Single-residue edits to a minibinder against a Xanthomonadales polyketide cyclase/dehydrase/lipid transport protein

Target, a polyketide cyclase/dehydrase/lipid transport protein (possibly one domain of it): MKRWLGPFATFVLALAGAAHAGIRQAEPDGFLLAYAAPVKGDAAHAWAALVAVPRWWNREHTWSGKAENLSLKPEADGCFCERWSGGSAVHGRVLMALPDRMLRLDTALGPLQEFALKGILTFWIRTADDGSTRLELEYRVNGASTSGLDETAPKVDEVLGEQFARLVRWIDNGDPEPPPAPPPPPAGAEAAARARAAILEEWKQRALEEQQKKDATAKPPAKEPRR

Starting binder, 80 residues: MSPADRNAWRRARAGLARLEAEARAFPRDASPEERRALFKKHRGDLWYLFGMLKPNLSPERERRVGRAFRDYLERLRRAL

The predicted pose of the binder on its target:
């Protein structure tokens, strides 16, 4: 029975799983985020959907508040830009575009734009062993340690994970919006409190897993390349 | 006042109201660790929101939004 956890927990778990490829590394001077999911259709379909940025990018993560003001020219030195009556902004610059395979942008997303940093956002479209198409996204940001990038990484992860989930839904369904929320379960302060506690427990579990990863690499790891 | 300034102002007010509502719904029996997690989340949310909105805010509204966000975080911190 998918009673209490069915539609609500499935929705939450699906979002957490898809959006939660998450933080791989976070230091004051840099972070690495990564996300992966299977997608429907072939690589050409995923590519066409990916480059149609105005169709899937969340309007709340634009300078103008309107996703239709975005454009992307998917070729070397092409602009991922926003233009509106009040101004214009670069969201990113294409470093490499391999149709049906890979798009890489030089970008400092959102509030990171005013930081003195280097950010590389890479989308891959890969064929998995079972013949299905797999979408991968990676965002590596480096800057001075005074930037406090370990403190900004959780919010950047939340935003970029949401964008990744929107892209997956756009590829799969032609609609980036999440499915409609299920009706709330019958009212009960305990049921609502339990639902909130489950979400918070998920956050605590992720924090424990991050600590366990740190403990597992406590013996001298190969020095991670910096840049 | 420009339309961009008015729109950014509305988005700032709506964003803060959403966080205030989330804080009111937060369990009263939450542990200190859970409360610190909420504070860190809302601090990040407001950092992001302010960063996205301030280029479109007039200097006066930028100051007012900044004060409102700082005041909220201080109230939330004291509730921990």
């Amino acid at each position: 029975m998918k009673r209490w956890l069915g539609p609500f927990a499935t929705f939450v778990l699906a979002l957490a799983g898809a959006a939660h490829a998450g933080i791989r590394q976070a230091e004051p001077d840099g972070f690495l985020l990564a996300y992966a999911a299977p997608v429907k259709g072939d690589a050409a379909h995923a590519w066409a959907a990916l480059v149609a940025v105005p169709r899937w990018w969340n309007r709340e993560h634009t300078w103008s508040g309107k996703a239709e003001n975005l454009s992307l020219k998917p070729e070397a030195d092409g602009c991922f830009c926003e233009r509106w009556s009040g101004g214009s902004a670069v969201h990113g610059r294409v470093l490499m575009a391999l149709p049906d395979r890979m798009l890489r942008l030089d970008t400092a997303l959102g509030p990171l734009q005013e930081f003195a940093l280097k950010g590389i956002l890479t989308f891959w479209i890969r064929t998995a062993d079972d013949g299905s198409t797999r979408l991968e996204l990676e965002y590596r940001v480096n800057g001075a340690s005074t930037s406090g990038l370990d403190e900004t990484a959780p919010k950047v992860d939340e935003v970029l994970g949401e964008q990744f989930a929107r892209l997956v839904r756009w590829i799969d369904n032609g609609d980036p919006e999440p499915p409609p929320a299920p009706p709330p379960p019958p009212a009960g302060a305990e049921a609502a409190a339990r639902a909130r506690a489950a979400i918070l427990e998920e956050w605590k579990q992720r924090a424990l897993e991050e600590q366990q990863k740190k403990d597992a690499t406590a013996k001298p790891p190969a020095k991670e390349p910096r840049r | 006042m420009s339309p961009a300034d008015r729109n950014a102002w509305r988005r700032a007010r709506a964003g803060l109201a959403r966080l205030e509502a989330e804080a009111r719904a937060f369990p009263r029996d939450a542990s200190p660790e859970e409360r610190r997690a909420l504070f860190k989340k809302h601090r990040g949310d407001l950092w992001y929101l302010f960063g996205m909105l301030k280029p479109n805010l007039s200097p006066e509204r930028e100051r007012r939004v900044g004060r409102a966000f700082r005041d909220y975080l201080e109230r939330l911190r004291r509730a921990l």

All structures and binding effects described here were predicted by computation, and none was measured experimentally.

Trial 1. The edit E33→Q, in helix 2 of the binder, left predicted binding unchanged. E33 had no stable contact with the target, and the neutral glutamine only grazed target R206. The pose shifted, parting binder P27 from target R196 and binder K41 from target W203. Neither these contacts nor the charge at position 33 appeared to count for much. The starting design remained the incumbent.

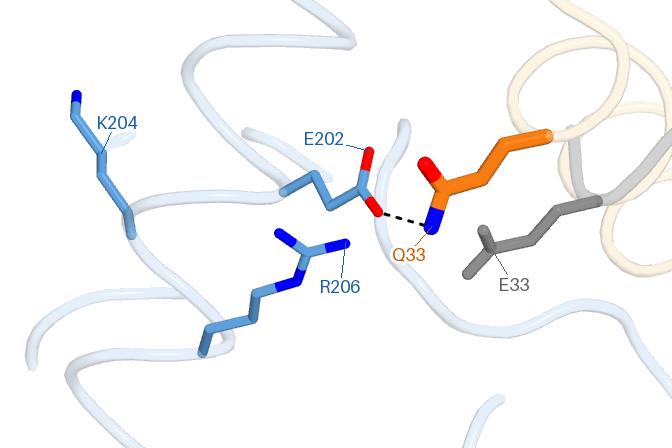
E33→Q near target E202, K204 and R206, with the old side chain in gray, the new one in orange and target residues in blue. Each close-up shows one of several predicted models, with close polar atoms joined by dashes; the description keeps to bonds found in a majority of the models.

Trial 2. With K54→R, also in helix 2, the binder came out level with the incumbent in the prediction. The lysine formed a salt bridge with target E114, and the arginine formed the same bridge. The pose moved, and binder K41 again left target W203. Either positive side chain could evidently serve E114, with no visible benefit from the broader guanidinium group of arginine. K54 was retained.

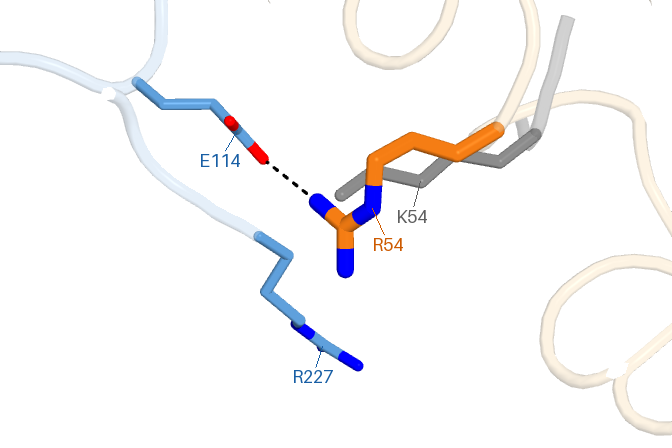
K54→R, shown with target E114 and R227.

Trial 3. A4→D, near the start of helix 1, made the design more likely to bind, by the model. The alanine had made no lasting contact, whereas the aspartate hydrogen-bonded to target W84, on a strand, and to the backbone of target G86, in a loop. A carboxylate can accept hydrogen bonds from indole and backbone NH groups, which a methyl group cannot do, so the gain plausibly came from anchoring this end of the helix. As the pose shifted, binder P27 and K41 lost their packing against target R196 and W203, respectively. The A4→D design became the incumbent.

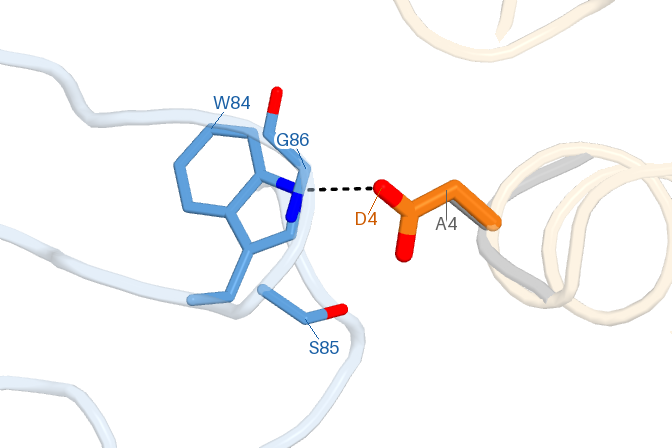
A4→D with target W84, S85 and G86, the old binder superimposed on the new pose.

Trial 4. Predicted binding was unchanged by D71→L in helix 3. Neither the aspartate nor the leucine held a contact with the target, so exchanging a charge for a hydrophobic side chain gave the interface nothing new at this position. The binder was modelled in a different pose, which the local contacts did not explain. The edit was not carried forward.

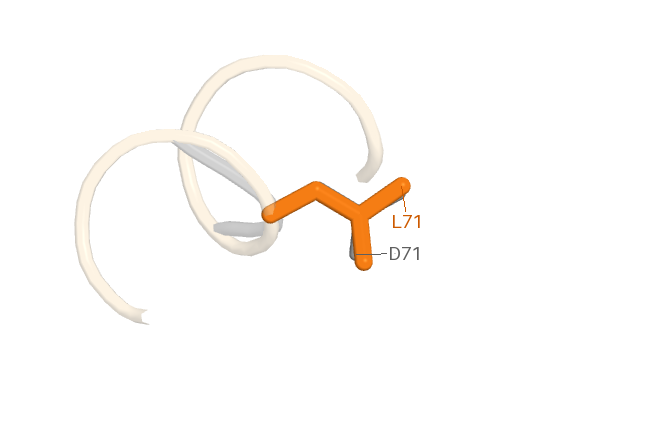
D71→L, with the old binder overlaid on the new pose and no target residue near enough to be drawn.

Trial 5. G44→A, in helix 2, came out neither ahead nor behind in the prediction. The glycine lay only just within reach of target K155, and the added methyl group packed against that lysine in a complex that took a different pose. Alanine generally suits a helix better than glycine, but neither this tendency nor the small added contact yielded an advantage. The incumbent kept G44.

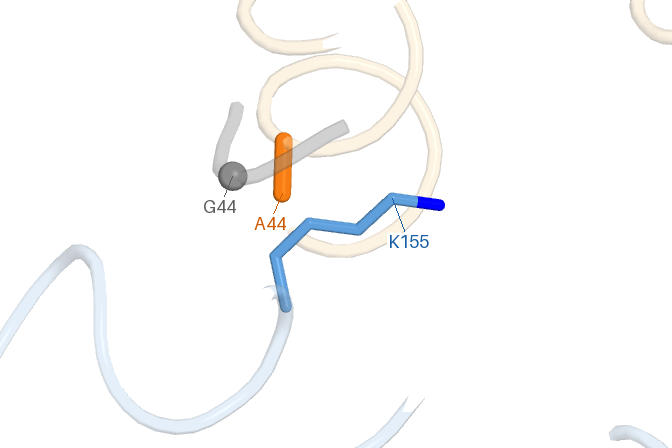
G44→A beside target K155.

Trial 6. The design carrying D29→S, in the loop between helices 1 and 2, was about as likely to bind as the incumbent, by the model. The pose was different, but neither aspartate nor serine engaged the target consistently. The negative charge that was removed had no steady partner there, which may be why its loss went unnoticed. The edit was set aside.

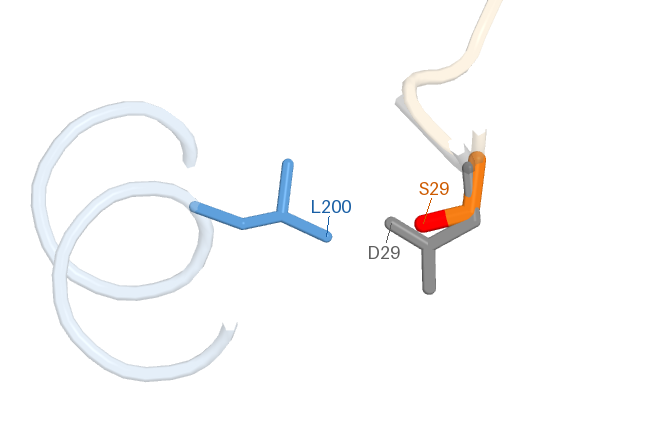
D29→S near target L200, with the old binder superimposed on the new pose.

Trial 7. Y48→W, in helix 2, improved predicted binding. The tyrosine had hydrogen-bonded to target H61 and packed against target H61, P111, K155 and V159. The tryptophan preserved the hydrogen bond and the packing on P111, K155 and V159, while trading the packing on H61 for contact with target L109 and G110. Its larger ring system probably covered this mostly nonpolar patch more fully, while still offering a polar group to the histidine. The pose also shifted, and binder K41 gained a salt bridge with target E158, which may have contributed. The design with both A4→D and Y48→W became the incumbent.

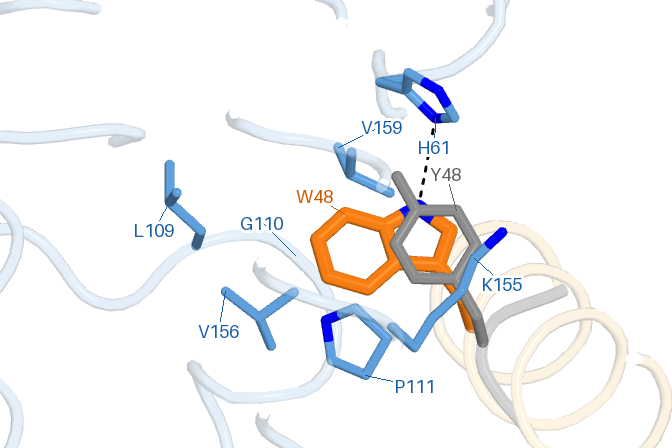
Y48→W among target H61, L109, G110, P111, K155, V156 and V159.

Trial 8. After L38→F in helix 2, predicted binding stayed about the same. The leucine had no persistent target contact, and the larger aromatic ring found none either. With a shift in pose, binder D4 lost its hydrogen bond to target W84, which suggested that this particular bond was not essential on its own. L38 stayed in place.

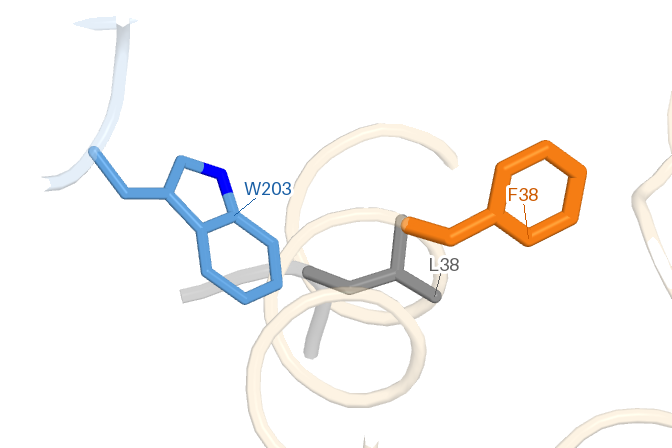
L38→F, shown with target W203.

Trial 9. The charge reversal E34→R, in helix 2, finished even with the incumbent in the prediction. In the starting design, E34 had packed against target L200 and formed a salt bridge with target K204, but in the incumbent it no longer held either contact. The arginine made no stable contact, although the pose shifted. With the earlier pairing already gone, the sign of the charge apparently mattered little, and the edit was not adopted.

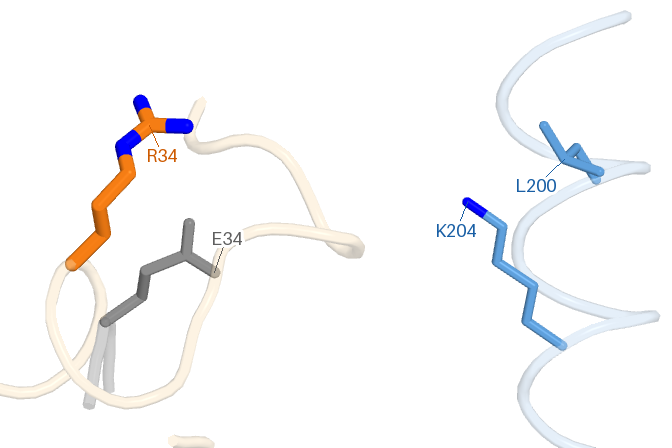
E34→R near target L200 and K204.

Trial 10. M52→E, in helix 2, reduced predicted binding. The methionine lay between two stretches of the target, packing against H61, T62 and W63 in one and G110 and P111 in the other. The glutamate still packed on H61 and P111 and added a hydrogen bond to H61, but it lost T62, W63 and G110. In the shifted pose, binder W48 gave up its own hydrogen bond to target H61, and binder W47 came away from target K155. A charged group is costly to remove from water, and the new hydrogen bond probably could not repay that cost together with the lost packing. The incumbent kept M52.

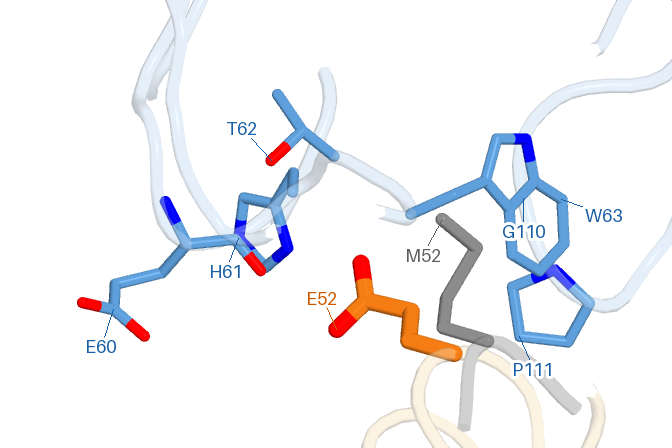
M52→E with target E60, H61, T62, W63, G110 and P111.

Trial 11. With G51→W in helix 2, the design came out behind in the prediction. The glycine had made only marginal contact with target W63 and P111, while the tryptophan packed against both and also against target G110 and E114. The pose shifted, however, and established interactions were lost: binder M52 left target P111, binder K54 lost its salt bridge with target E114, and binder D4 lost its hydrogen bond to target W84. The bulky ring seemed to compete with its neighbors for the same target surface, so its extra contacts came at their expense. G51 was retained.

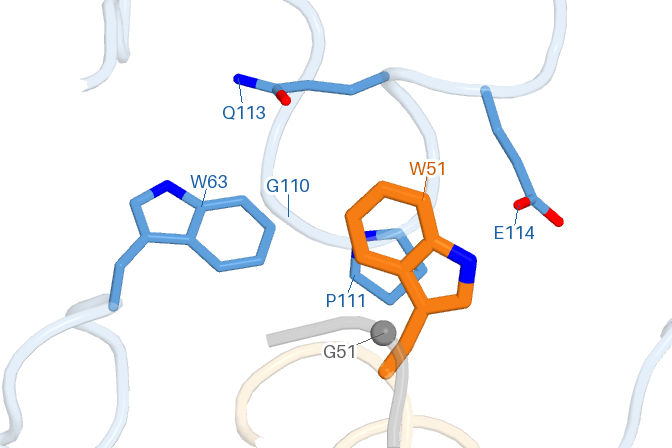
G51→W with target W63, G110, P111, Q113 and E114.

Trial 12. M52→R made the design far less likely to bind, by the model. The arginine hydrogen-bonded to the backbone of target E60, but of the methionine's packing partners it kept only target H61, losing T62, W63, G110 and P111. The pose moved, separating binder R11 from target G65 and breaking the salt bridge between binder K41 and target E158. Since both a negative and a positive residue had fared worse here, the likely requirement was nonpolar packing rather than a particular charge. The larger penalty for arginine was consistent with its additional loss of P111. The edit was rejected.

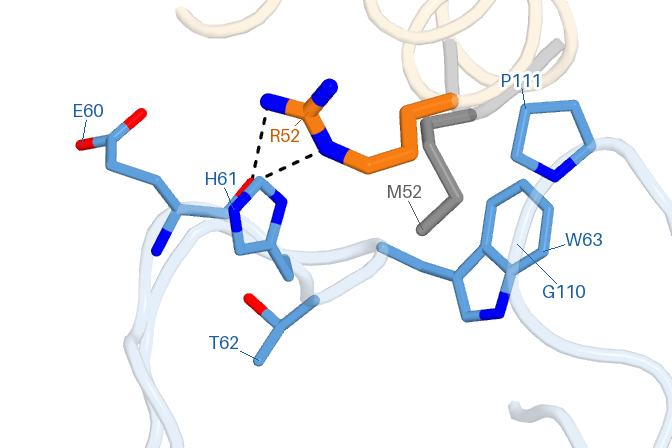
M52→R with target E60, H61, T62, W63, G110 and P111.

Trial 13. F26→L, in the loop after helix 1, had no appreciable effect on predicted binding. The pose shifted, but neither the phenylalanine nor the smaller leucine was in regular contact with the target. The aromatic ring thus appeared to have no direct role at the interface, and the incumbent stood.

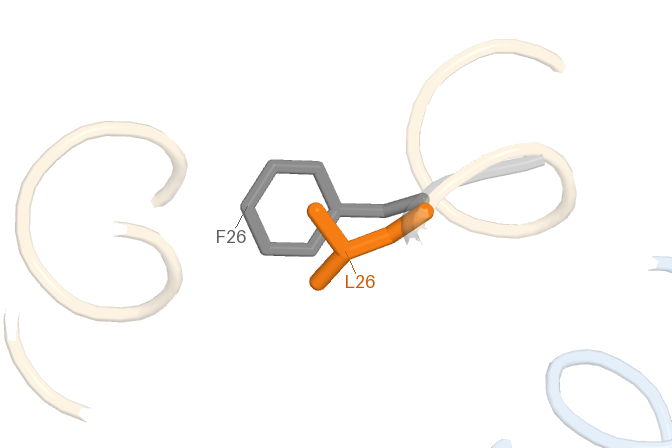
F26→L, with the old binder laid over the new pose and no target residue close enough to show.

Trial 14. The helix 2 edit L38→I left the design no more or less likely to bind, by the model. Isoleucine matches leucine in size but branches closer to the backbone, and neither made a steady target contact. Together with the phenylalanine of trial 8, this suggested that position 38 was indifferent among these hydrophobic shapes. The edit was not kept.

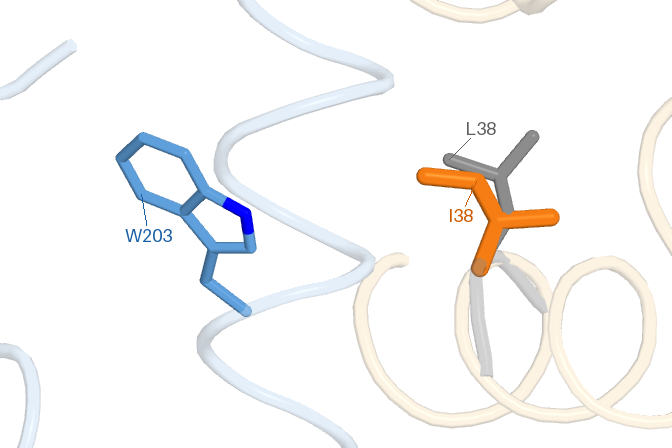
L38→I, shown with target W203.

Trial 15. G44→A was tried again, now in the presence of W48, and predicted binding was unchanged. As before, the alanine turned a glancing contact with target K155 into packing. Elsewhere, the hydrogen bond from binder D4 to target W84 and the salt bridge from binder K41 to target E158 disappeared. The gain and losses may have offset each other, or all may have been minor. The incumbent again kept G44.

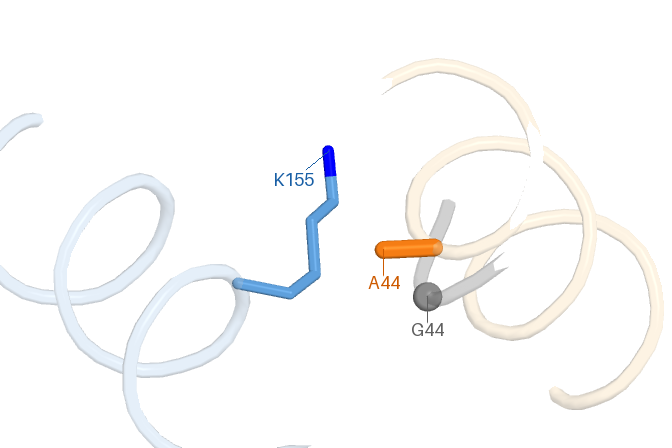
G44→A next to target K155.

Trial 16. F26→S, in the loop after helix 1, came out on a par with the incumbent in the prediction. The small polar serine, like the phenylalanine, had no stable contact with the target, and the pose shifted. Aromatic, aliphatic and polar residues had now behaved alike at this position, as expected for a site outside the interface. The edit was not carried forward.

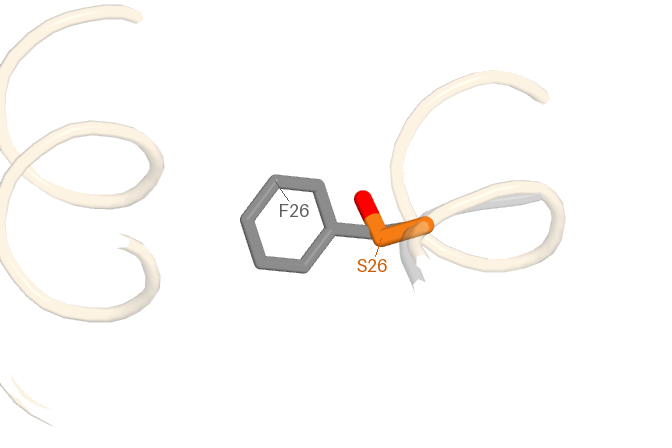
F26→S, with the old binder overlaid on the new pose and no target residue within drawing range.

The best design overall was the incumbent from trial 7, carrying A4→D and Y48→W. It came out far ahead of the starting design in the prediction, and its interface was modelled with confidence.

Final binder: MSPDDRNAWRRARAGLARLEAEARAFPRDASPEERRALFKKHRGDLWWLFGMLKPNLSPERERRVGRAFRDYLERLRRAL

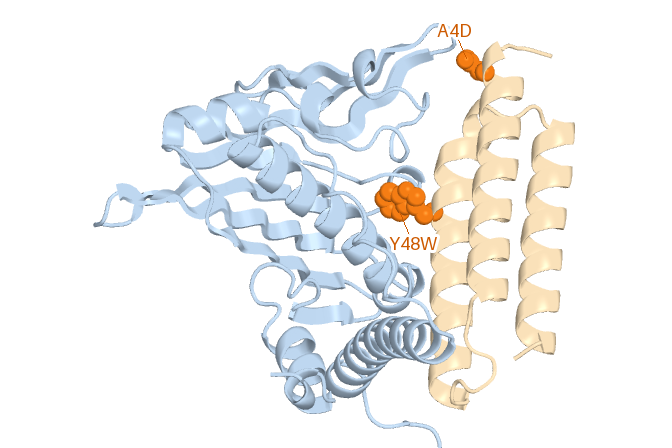
The final complex, with the target in pale blue, the binder in pale orange and the side chains that differ from the start as orange spheres.

The predictions favored a binder whose helix 2 presented large nonpolar side chains to the surface around target P111. At binder position 48, tryptophan was preferred to tyrosine, spanning target L109, G110, P111, K155 and V159 while hydrogen-bonding to H61. At position 52, methionine was favored for bridging target H61–W63 and G110–P111. Binder W47 packed against target P111, L112, F115, T152 and K155, and binder P55 against target W63, although neither was varied.

Around this core, the predictions favored polar groups with specific partners. Aspartate at binder position 4 reached target W84 and the G86 backbone, and either lysine or arginine at position 54 paired with target E114. Among the unedited binder residues, N7, R11 and N56 hydrogen-bonded to the backbone of the target loop from E60 to S64. Binder K41 and D45 formed salt bridges with target E158 and K155, respectively, though D45 also lay close to the like charge of E158.

The edits tried at binder positions 26, 29, 33, 34, 38, 44 and 71 brought no predicted benefit. What the predictions disfavored was a charged residue of either sign at position 52 and a bulky tryptophan in place of G51, all of which made new contacts but disrupted existing ones in the core.